Substitutions in a minibinder against spore cortex-lytic enzyme

The target was spore cortex-lytic enzyme.

Target sequence: MKLSALLWMASVLPSHLADQTCLATTVYLEARSEPTIGQYAVAEVALRRRDRGMGGSNVCEVVSAPRQFAITTTPKDFEVTDLVAWTKAWKIAGDSINNWSLPKGERLVYVPQADHFATVAVAPAWSSKRVVRKIGDHAFYAVN

Starting binder: SPEFRRNREEFLRVFRARPPGSSELTEEEKRKLEKVFRSPGGSPEDQRLSFDLILEIFRVLNQ

Modelled complex:
Amino acid sequence: MKLSALLWMASVLPSHLADQTCLATTVYLEARSEPTIGQYAVAEVALRRRDRGMGGSNVCEVVSAPRQFAITTTPKDFEVTDLVAWTKAWKIAGDSINNWSLPKGERLVYVPQADHFATVAVAPAWSSKRVVRKIGDHAFYAVN
Amino acid sequence: SPEFRRNREEFLRVFRARPPGSSELTEEEKRKLEKVFRSPGGSPEDQRLSFDLILEIFRVLNQ
């Protein structure tokens, strides 16, 4: 399935399914080869950005912010073909949305305060900020 | 809702009849799918059917 077909479906889905689709697509593109905890951590960063109003007020808006997540930097004709990885990303996205609907003291938090991540081998311009955690090939940062 | 389920069945009839090997939805398929998701369908069963539909679309477009 082309990424453009996935994004079109998100545009016509009810809001809760649209957000889960957008989040699952982001986890798939960013972290499908990462450990499970790393996939949850990617979802958590996007949800934290939503709660902080960084890039939008819902998940689809946040992950569609220019050059912030792989959804906007991946060619629209990219083939999303790994059904096993997609189904895992869908479940992780759903679990993460549910977790983030809980009161702050009741949430599972994998990367406290992290609102950015990058491949460990890359030194982004904000790399002087605090590294919260390294998981698989990613480092997670509290940039604020 | 009966409307959601009728529209879902209409989409699936067209979608399952398609030849394999395309990773894109046709304009007819898009129109019918949009009709499905605009239908009333907030029940737990309709939400489950929506997920199953998304999964089937993913599977078929990857054949």

All structures and effects on binding described here were computed from models of the complex, and none was measured.

Variant 1. N62Q, compared with the starting design, was predicted to bind worse. The binder's Asn62, at the end of helix 3, had hydrogen-bonded to the backbone of the target's Met1 and Val80. Glutamine bonded instead to the backbone of Thr81 and rested against that residue, while the binder's Phe58 lost contact with Thr81 and Asp82. The extra methylene probably carried the amide past its original partners. The starting design remained the current lead.

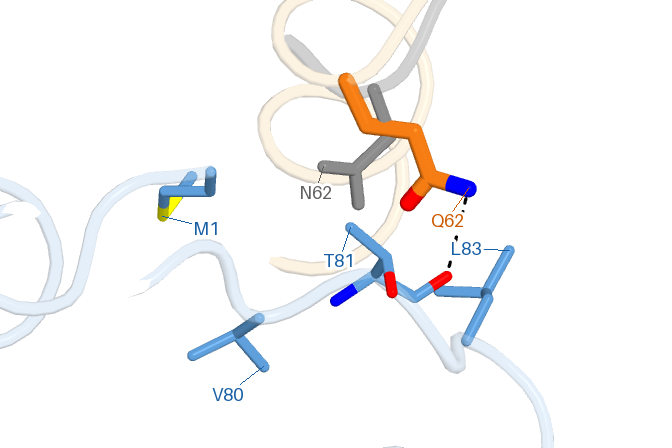
N62Q beside target Met1, Val80, Thr81 and Leu83, with the old side chain in gray, the new one in orange and target residues in blue. Dashes in these pictures mark polar contacts in a single prediction; the discussion ignores those that don't recur across predictions.

Variant 2. What F58A did, in the models, was reduce binding sharply. Phe58, on the binder's helix 3, had lain against the target's Met1, Val80, Thr81, Asp82, Leu83 and Trp86. With alanine there, the binder could not be placed reliably on the target. A methyl group presumably left empty most of the largely hydrophobic site that the ring had filled.

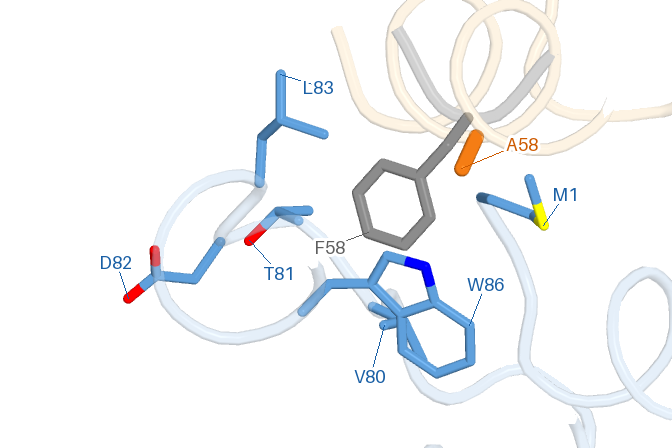
F58A laid onto the earlier design's pose, with target Met1, Val80, Thr81, Asp82, Leu83 and Trp86.

Variant 3. The F37Q substitution severely compromised predicted affinity. The binder's Phe37, on helix 2, had covered the target's Val12, Leu13 and Pro14, where a helix runs into a loop. The glutamine variant gave no dependable model of the complex. These target side chains offer an amide no hydrogen bonds, so the likely cost was the loss of a broad nonpolar face.

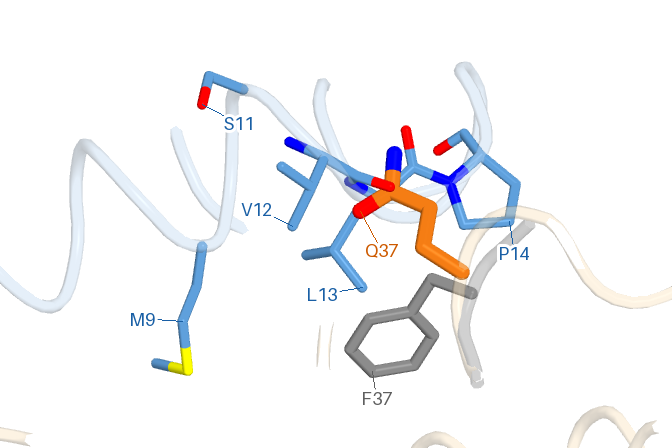
F37Q laid onto the earlier design's pose, with target Met9, Ser11, Val12, Leu13 and Pro14.

Variant 4. Versus the current lead, K30R was expected to be a far weaker binder. Lys30, on the binder's helix 2, had rested on the target's Trp8. Arginine kept the positive charge, yet the binding mode became uncertain. Lysine can lay its flexible carbon chain along an indole ring, and the wider guanidinium group may have fitted badly, but the contacts did not explain so large a loss.

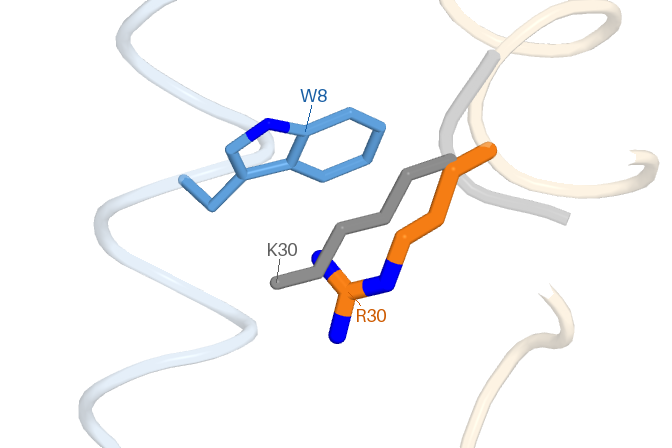
K30R beside target Trp8.

Variant 5. The prediction for F51M was that it weakened binding. Methionine at this position on the binder's helix 3 still touched the target's Trp90, as phenylalanine had. Elsewhere, the binder's Ile54 gained contact with target Met9 as Leu33 lost it, and binder Phe58 slipped away from target Thr81 and Asp82. A rigid ring may have supported Trp90 and the surrounding packing better than a flexible chain did.

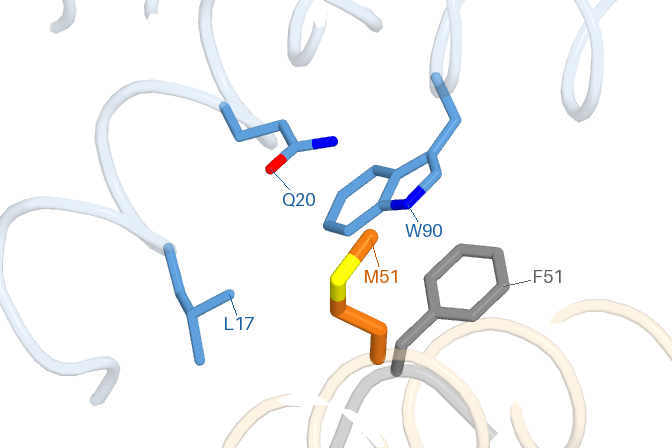
F51M beside target Leu17, Gln20 and Trp90.

Variant 6. F58G, set against the current lead, came out far worse in predicted binding. Glycine removed the binder side chain that had reached from the target's Met1 to Trp86, and no trustworthy arrangement of the two proteins emerged. Glycine also tends to destabilize helices, but alanine, a good helix former, had fared similarly. The missing ring was therefore the simpler explanation for both.

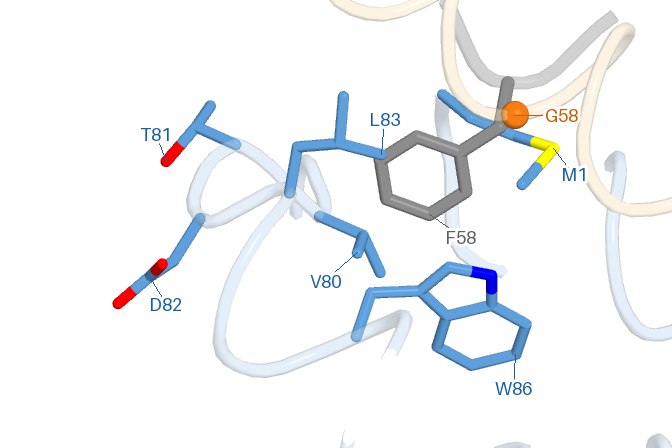
F58G beside target Met1, Val80, Thr81, Asp82, Leu83 and Trp86.

Variant 7. The effect of I57E was a steep drop in modelled binding. Ile57, on the binder's helix 3, had sat against the target's Met1 and Met9, and the glutamate variant had no well-defined position on the target. Placing a carboxylate between two methionine side chains would strip it of water with little in return, which probably accounted for the loss.

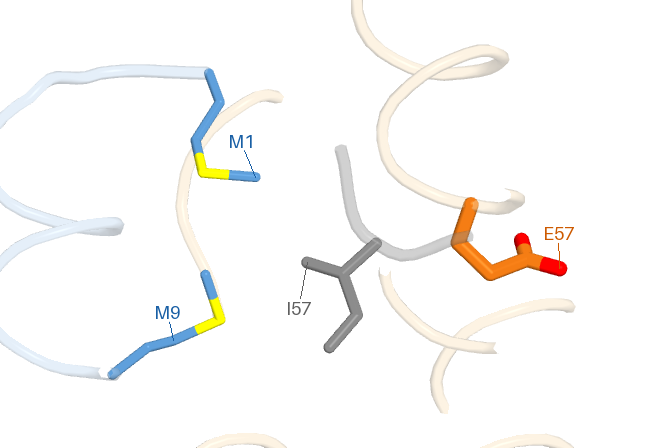
I57E laid onto the earlier design's pose, with target Met1 and Met9.

Variant 8. The I57L substitution lowered predicted affinity. Leucine only grazed the target's Met1 and Met9, which isoleucine had packed against, and the binder's Leu33 also lost its contact with Met9. The two isomers differ in where they branch, so shape appeared to matter here. Keeping the position nonpolar cost less than charging it, but did not reproduce the fit.

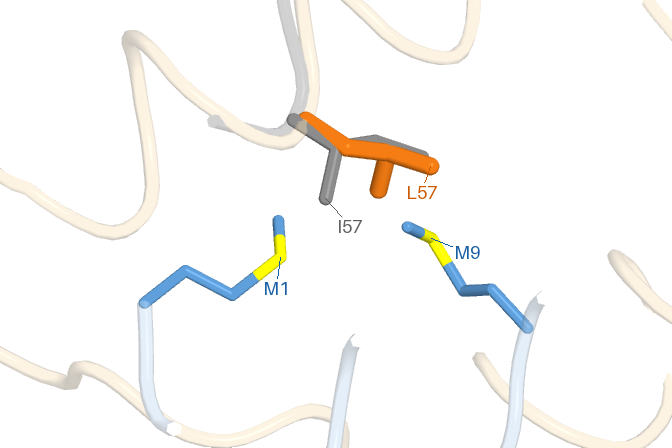
I57L beside target Met1 and Met9.

Variant 9. Relative to the current lead, K30I was computed to be much the weaker binder. The substitution replaced the binder's lysine on target Trp8 with a shorter, branched hydrocarbon, and the models gave no convincing complex. With the arginine result, this suggested that neither positive charge nor hydrophobicity was enough alone, and that lysine's slender, amine-tipped chain suited the site.

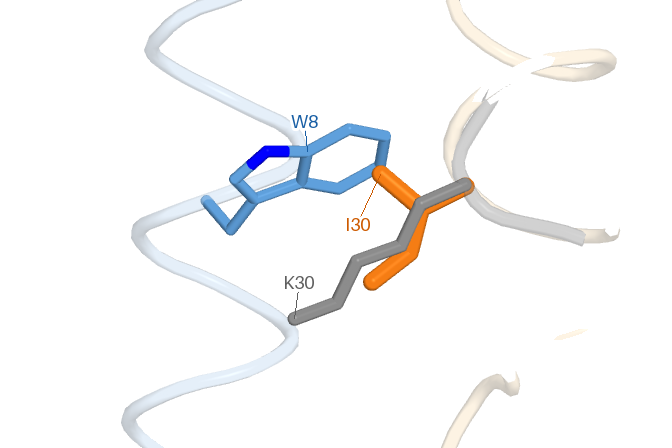
K30I laid onto the earlier design's pose, with target Trp8.

Variant 10. According to the models, P40F strengthened binding. Pro40, in the binder's loop after helix 2, had made no consistent contact with the target. Phenylalanine reached the target's Pro14 and Leu17, extending the nonpolar patch beside binder Phe37. Aromatic rings pack well on proline and leucine, and the added buried surface probably supplied the gain. This variant became the current lead.

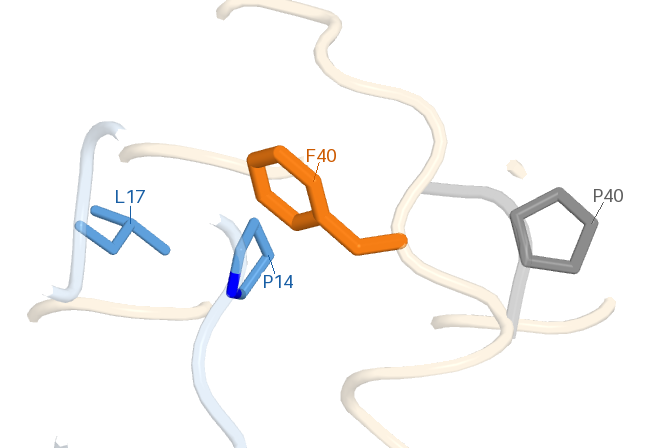
P40F beside target Pro14 and Leu17.

Variant 11. E24Y, judged against the current lead, was worse in predicted binding. Glu24, in the binder's loop before helix 2, had formed a salt bridge with the target's Lys2. Tyrosine still leaned on Lys2 but could not pair with its charge. The neighbouring binder Ser23 also lost its contact with target Met1, its backbone hydrogen bond to Lys2 and its hydrogen bond to Glu79. The cost may thus have come from unsettling the loop as much as from losing the charge. The substitution was not kept.

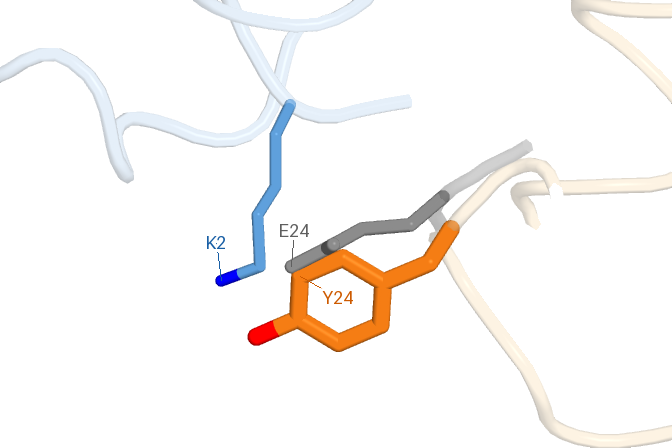
E24Y beside target Lys2.

Variant 12. What L33I did was raise the expected binding strength. Leu33, on the binder's helix 2, had touched the target's Trp8 and Met9, whereas isoleucine touched only Trp8. However, the binder's Phe37 and Ser50 both gained contact with target Leu17. The changed branching may have let the binder settle closer to that residue, making the benefit indirect. The current lead now carried P40F and L33I.

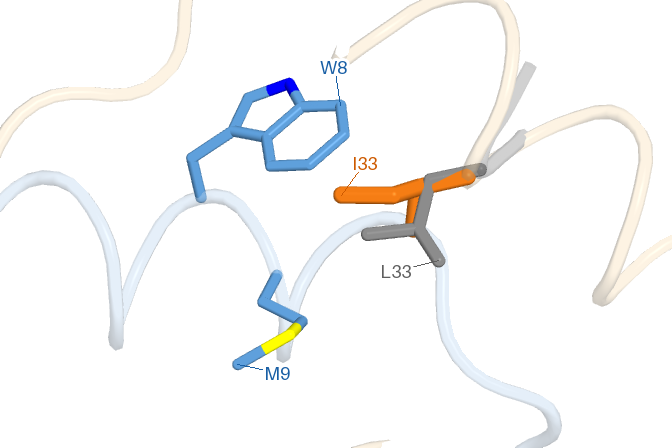
L33I beside target Trp8 and Met9.

Variant 13. The K30A substitution greatly impaired predicted affinity. Cutting the binder's lysine back to a methyl group removed the chain that had lain on target Trp8, and the placement of the binder was again unreliable. Larger, branched and smaller replacements had now all been costly. Lysine's combination of reach, narrowness and charge seemed to be needed, although its lone contact did not reveal why.

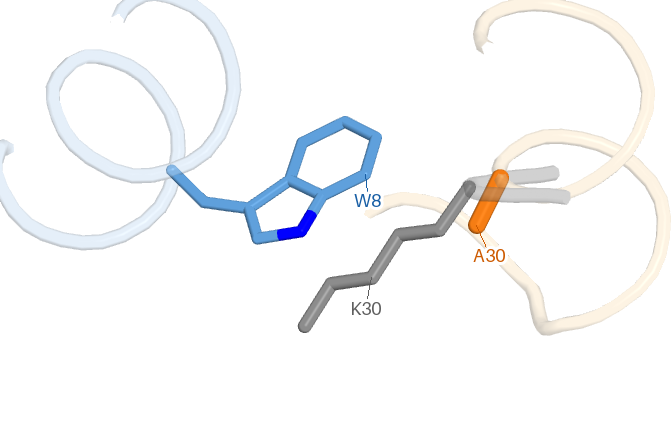
K30A laid onto the earlier design's pose, with target Trp8.

Variant 14. Beside the current lead, S23E was predicted to be a far poorer binder. The binder's loop residue Ser23 had touched the target's Met1, made a backbone-to-backbone hydrogen bond with Lys2 and hydrogen-bonded to Glu79. Glutamate held no lasting contact with the target. A longer, negatively charged side chain was probably both crowded in this spot and repelled by Glu79.

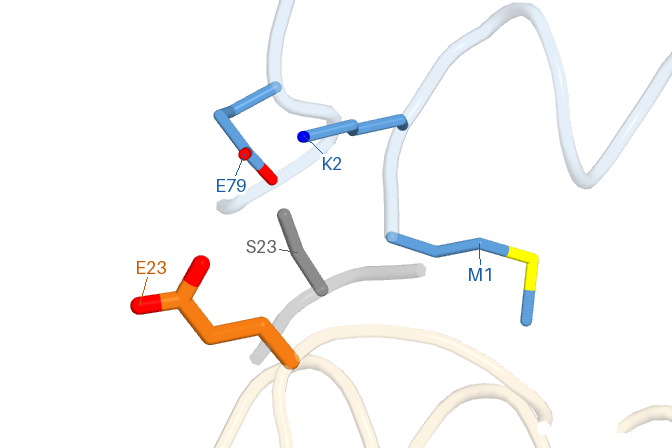
S23E beside target Met1, Lys2 and Glu79.

Variant 15. The models indicated that L25F strengthened binding. Leu25, in the same binder loop, had reached only the target's Trp8, while phenylalanine contacted Met1, Ala5, Trp8 and Met9. The binder's Glu24 gave up its salt bridge with target Lys2 and gained a hydrogen bond to Ser4. Fuller coverage of the target's first helix apparently outweighed any cost of that exchange. L25F joined P40F and L33I in the current lead.

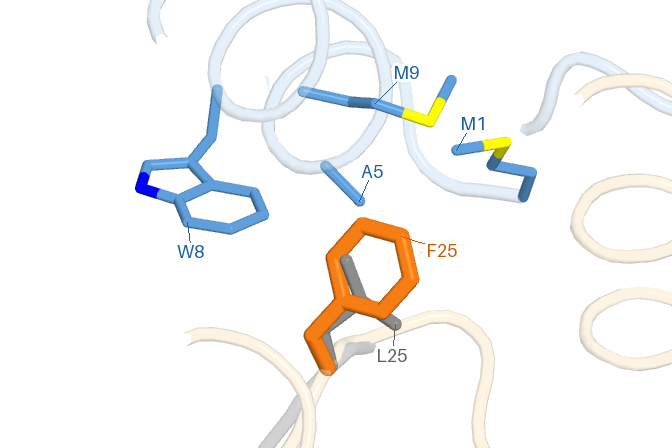
L25F beside target Met1, Ala5, Trp8 and Met9.

Variant 16. S23D, compared with the current lead, gave worse predicted binding. Aspartate kept the backbone hydrogen bond to the target's Lys2 and packed against Lys2 and Glu79. It lost serine's contact with Met1, however, and replaced the hydrogen bond to Glu79 with a close approach of like charges. The binder's Glu24 regained its salt bridge to Lys2, and binder Phe58 traded target Thr81 for Leu6. Repulsion from Glu79 plausibly penalized both acidic replacements, with the shorter one easier to accommodate. Serine was retained.

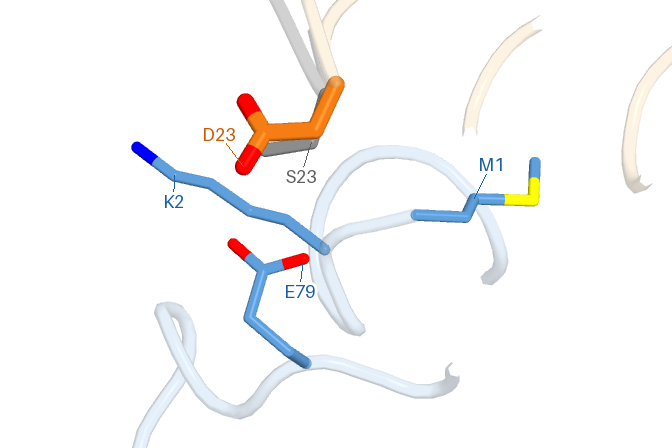
S23D beside target Met1, Lys2 and Glu79.

The best design overall was variant 15, carrying L25F, L33I and P40F. It was predicted to bind far better than the starting design, and its interface was modelled with confidence.

Final binder: SPEFRRNREEFLRVFRARPPGSSEFTEEEKRKIEKVFRSFGGSPEDQRLSFDLILEIFRVLNQ

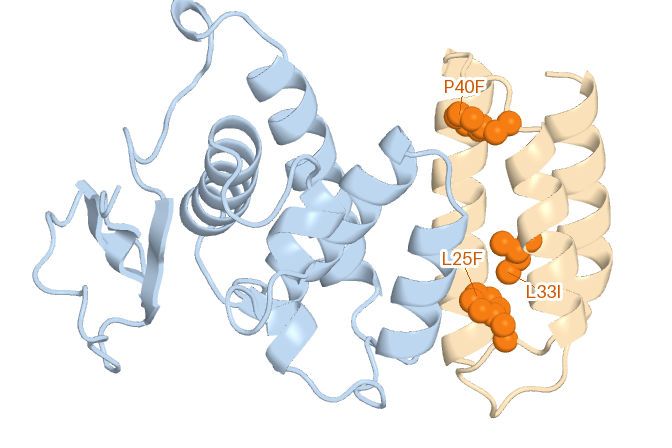
The whole final complex, with the target in pale blue, the binder in pale orange and side chains that differ from the start as orange spheres.

The predictions favored a binder that covered this target's nonpolar surface with large, well-fitted side chains. Binder Phe58, against target Met1, Val80, Thr81, Leu83 and Trp86, and binder Phe37, against target Leu13, Pro14 and Leu17, behaved as anchors. Phe51 was preferred to methionine on target Trp90. Two further rings helped from the binder's loops: Phe25 over the target's first helix and Phe40 on Pro14 and Leu17. Isoleucine was preferred to leucine at binder positions 33 and 57, beside target Trp8 and Met9 respectively. Binder Glu34, Ser50, Ile54, Leu55 and Leu61 also contacted the target but were not varied.

At the polar positions, the predictions favored particular lengths and chemistries: binder Lys30 on target Trp8, a small neutral Ser23 next to target Glu79, Glu24 near target Lys2 and Ser4, and Asn62 bonding to the backbone of target Met1 and Val80. They argued against shrinking position 58, making positions 37 or 57 polar, putting an acid at 23 or tyrosine at 24, and assuming that conservative swaps such as K30R or N62Q would be harmless.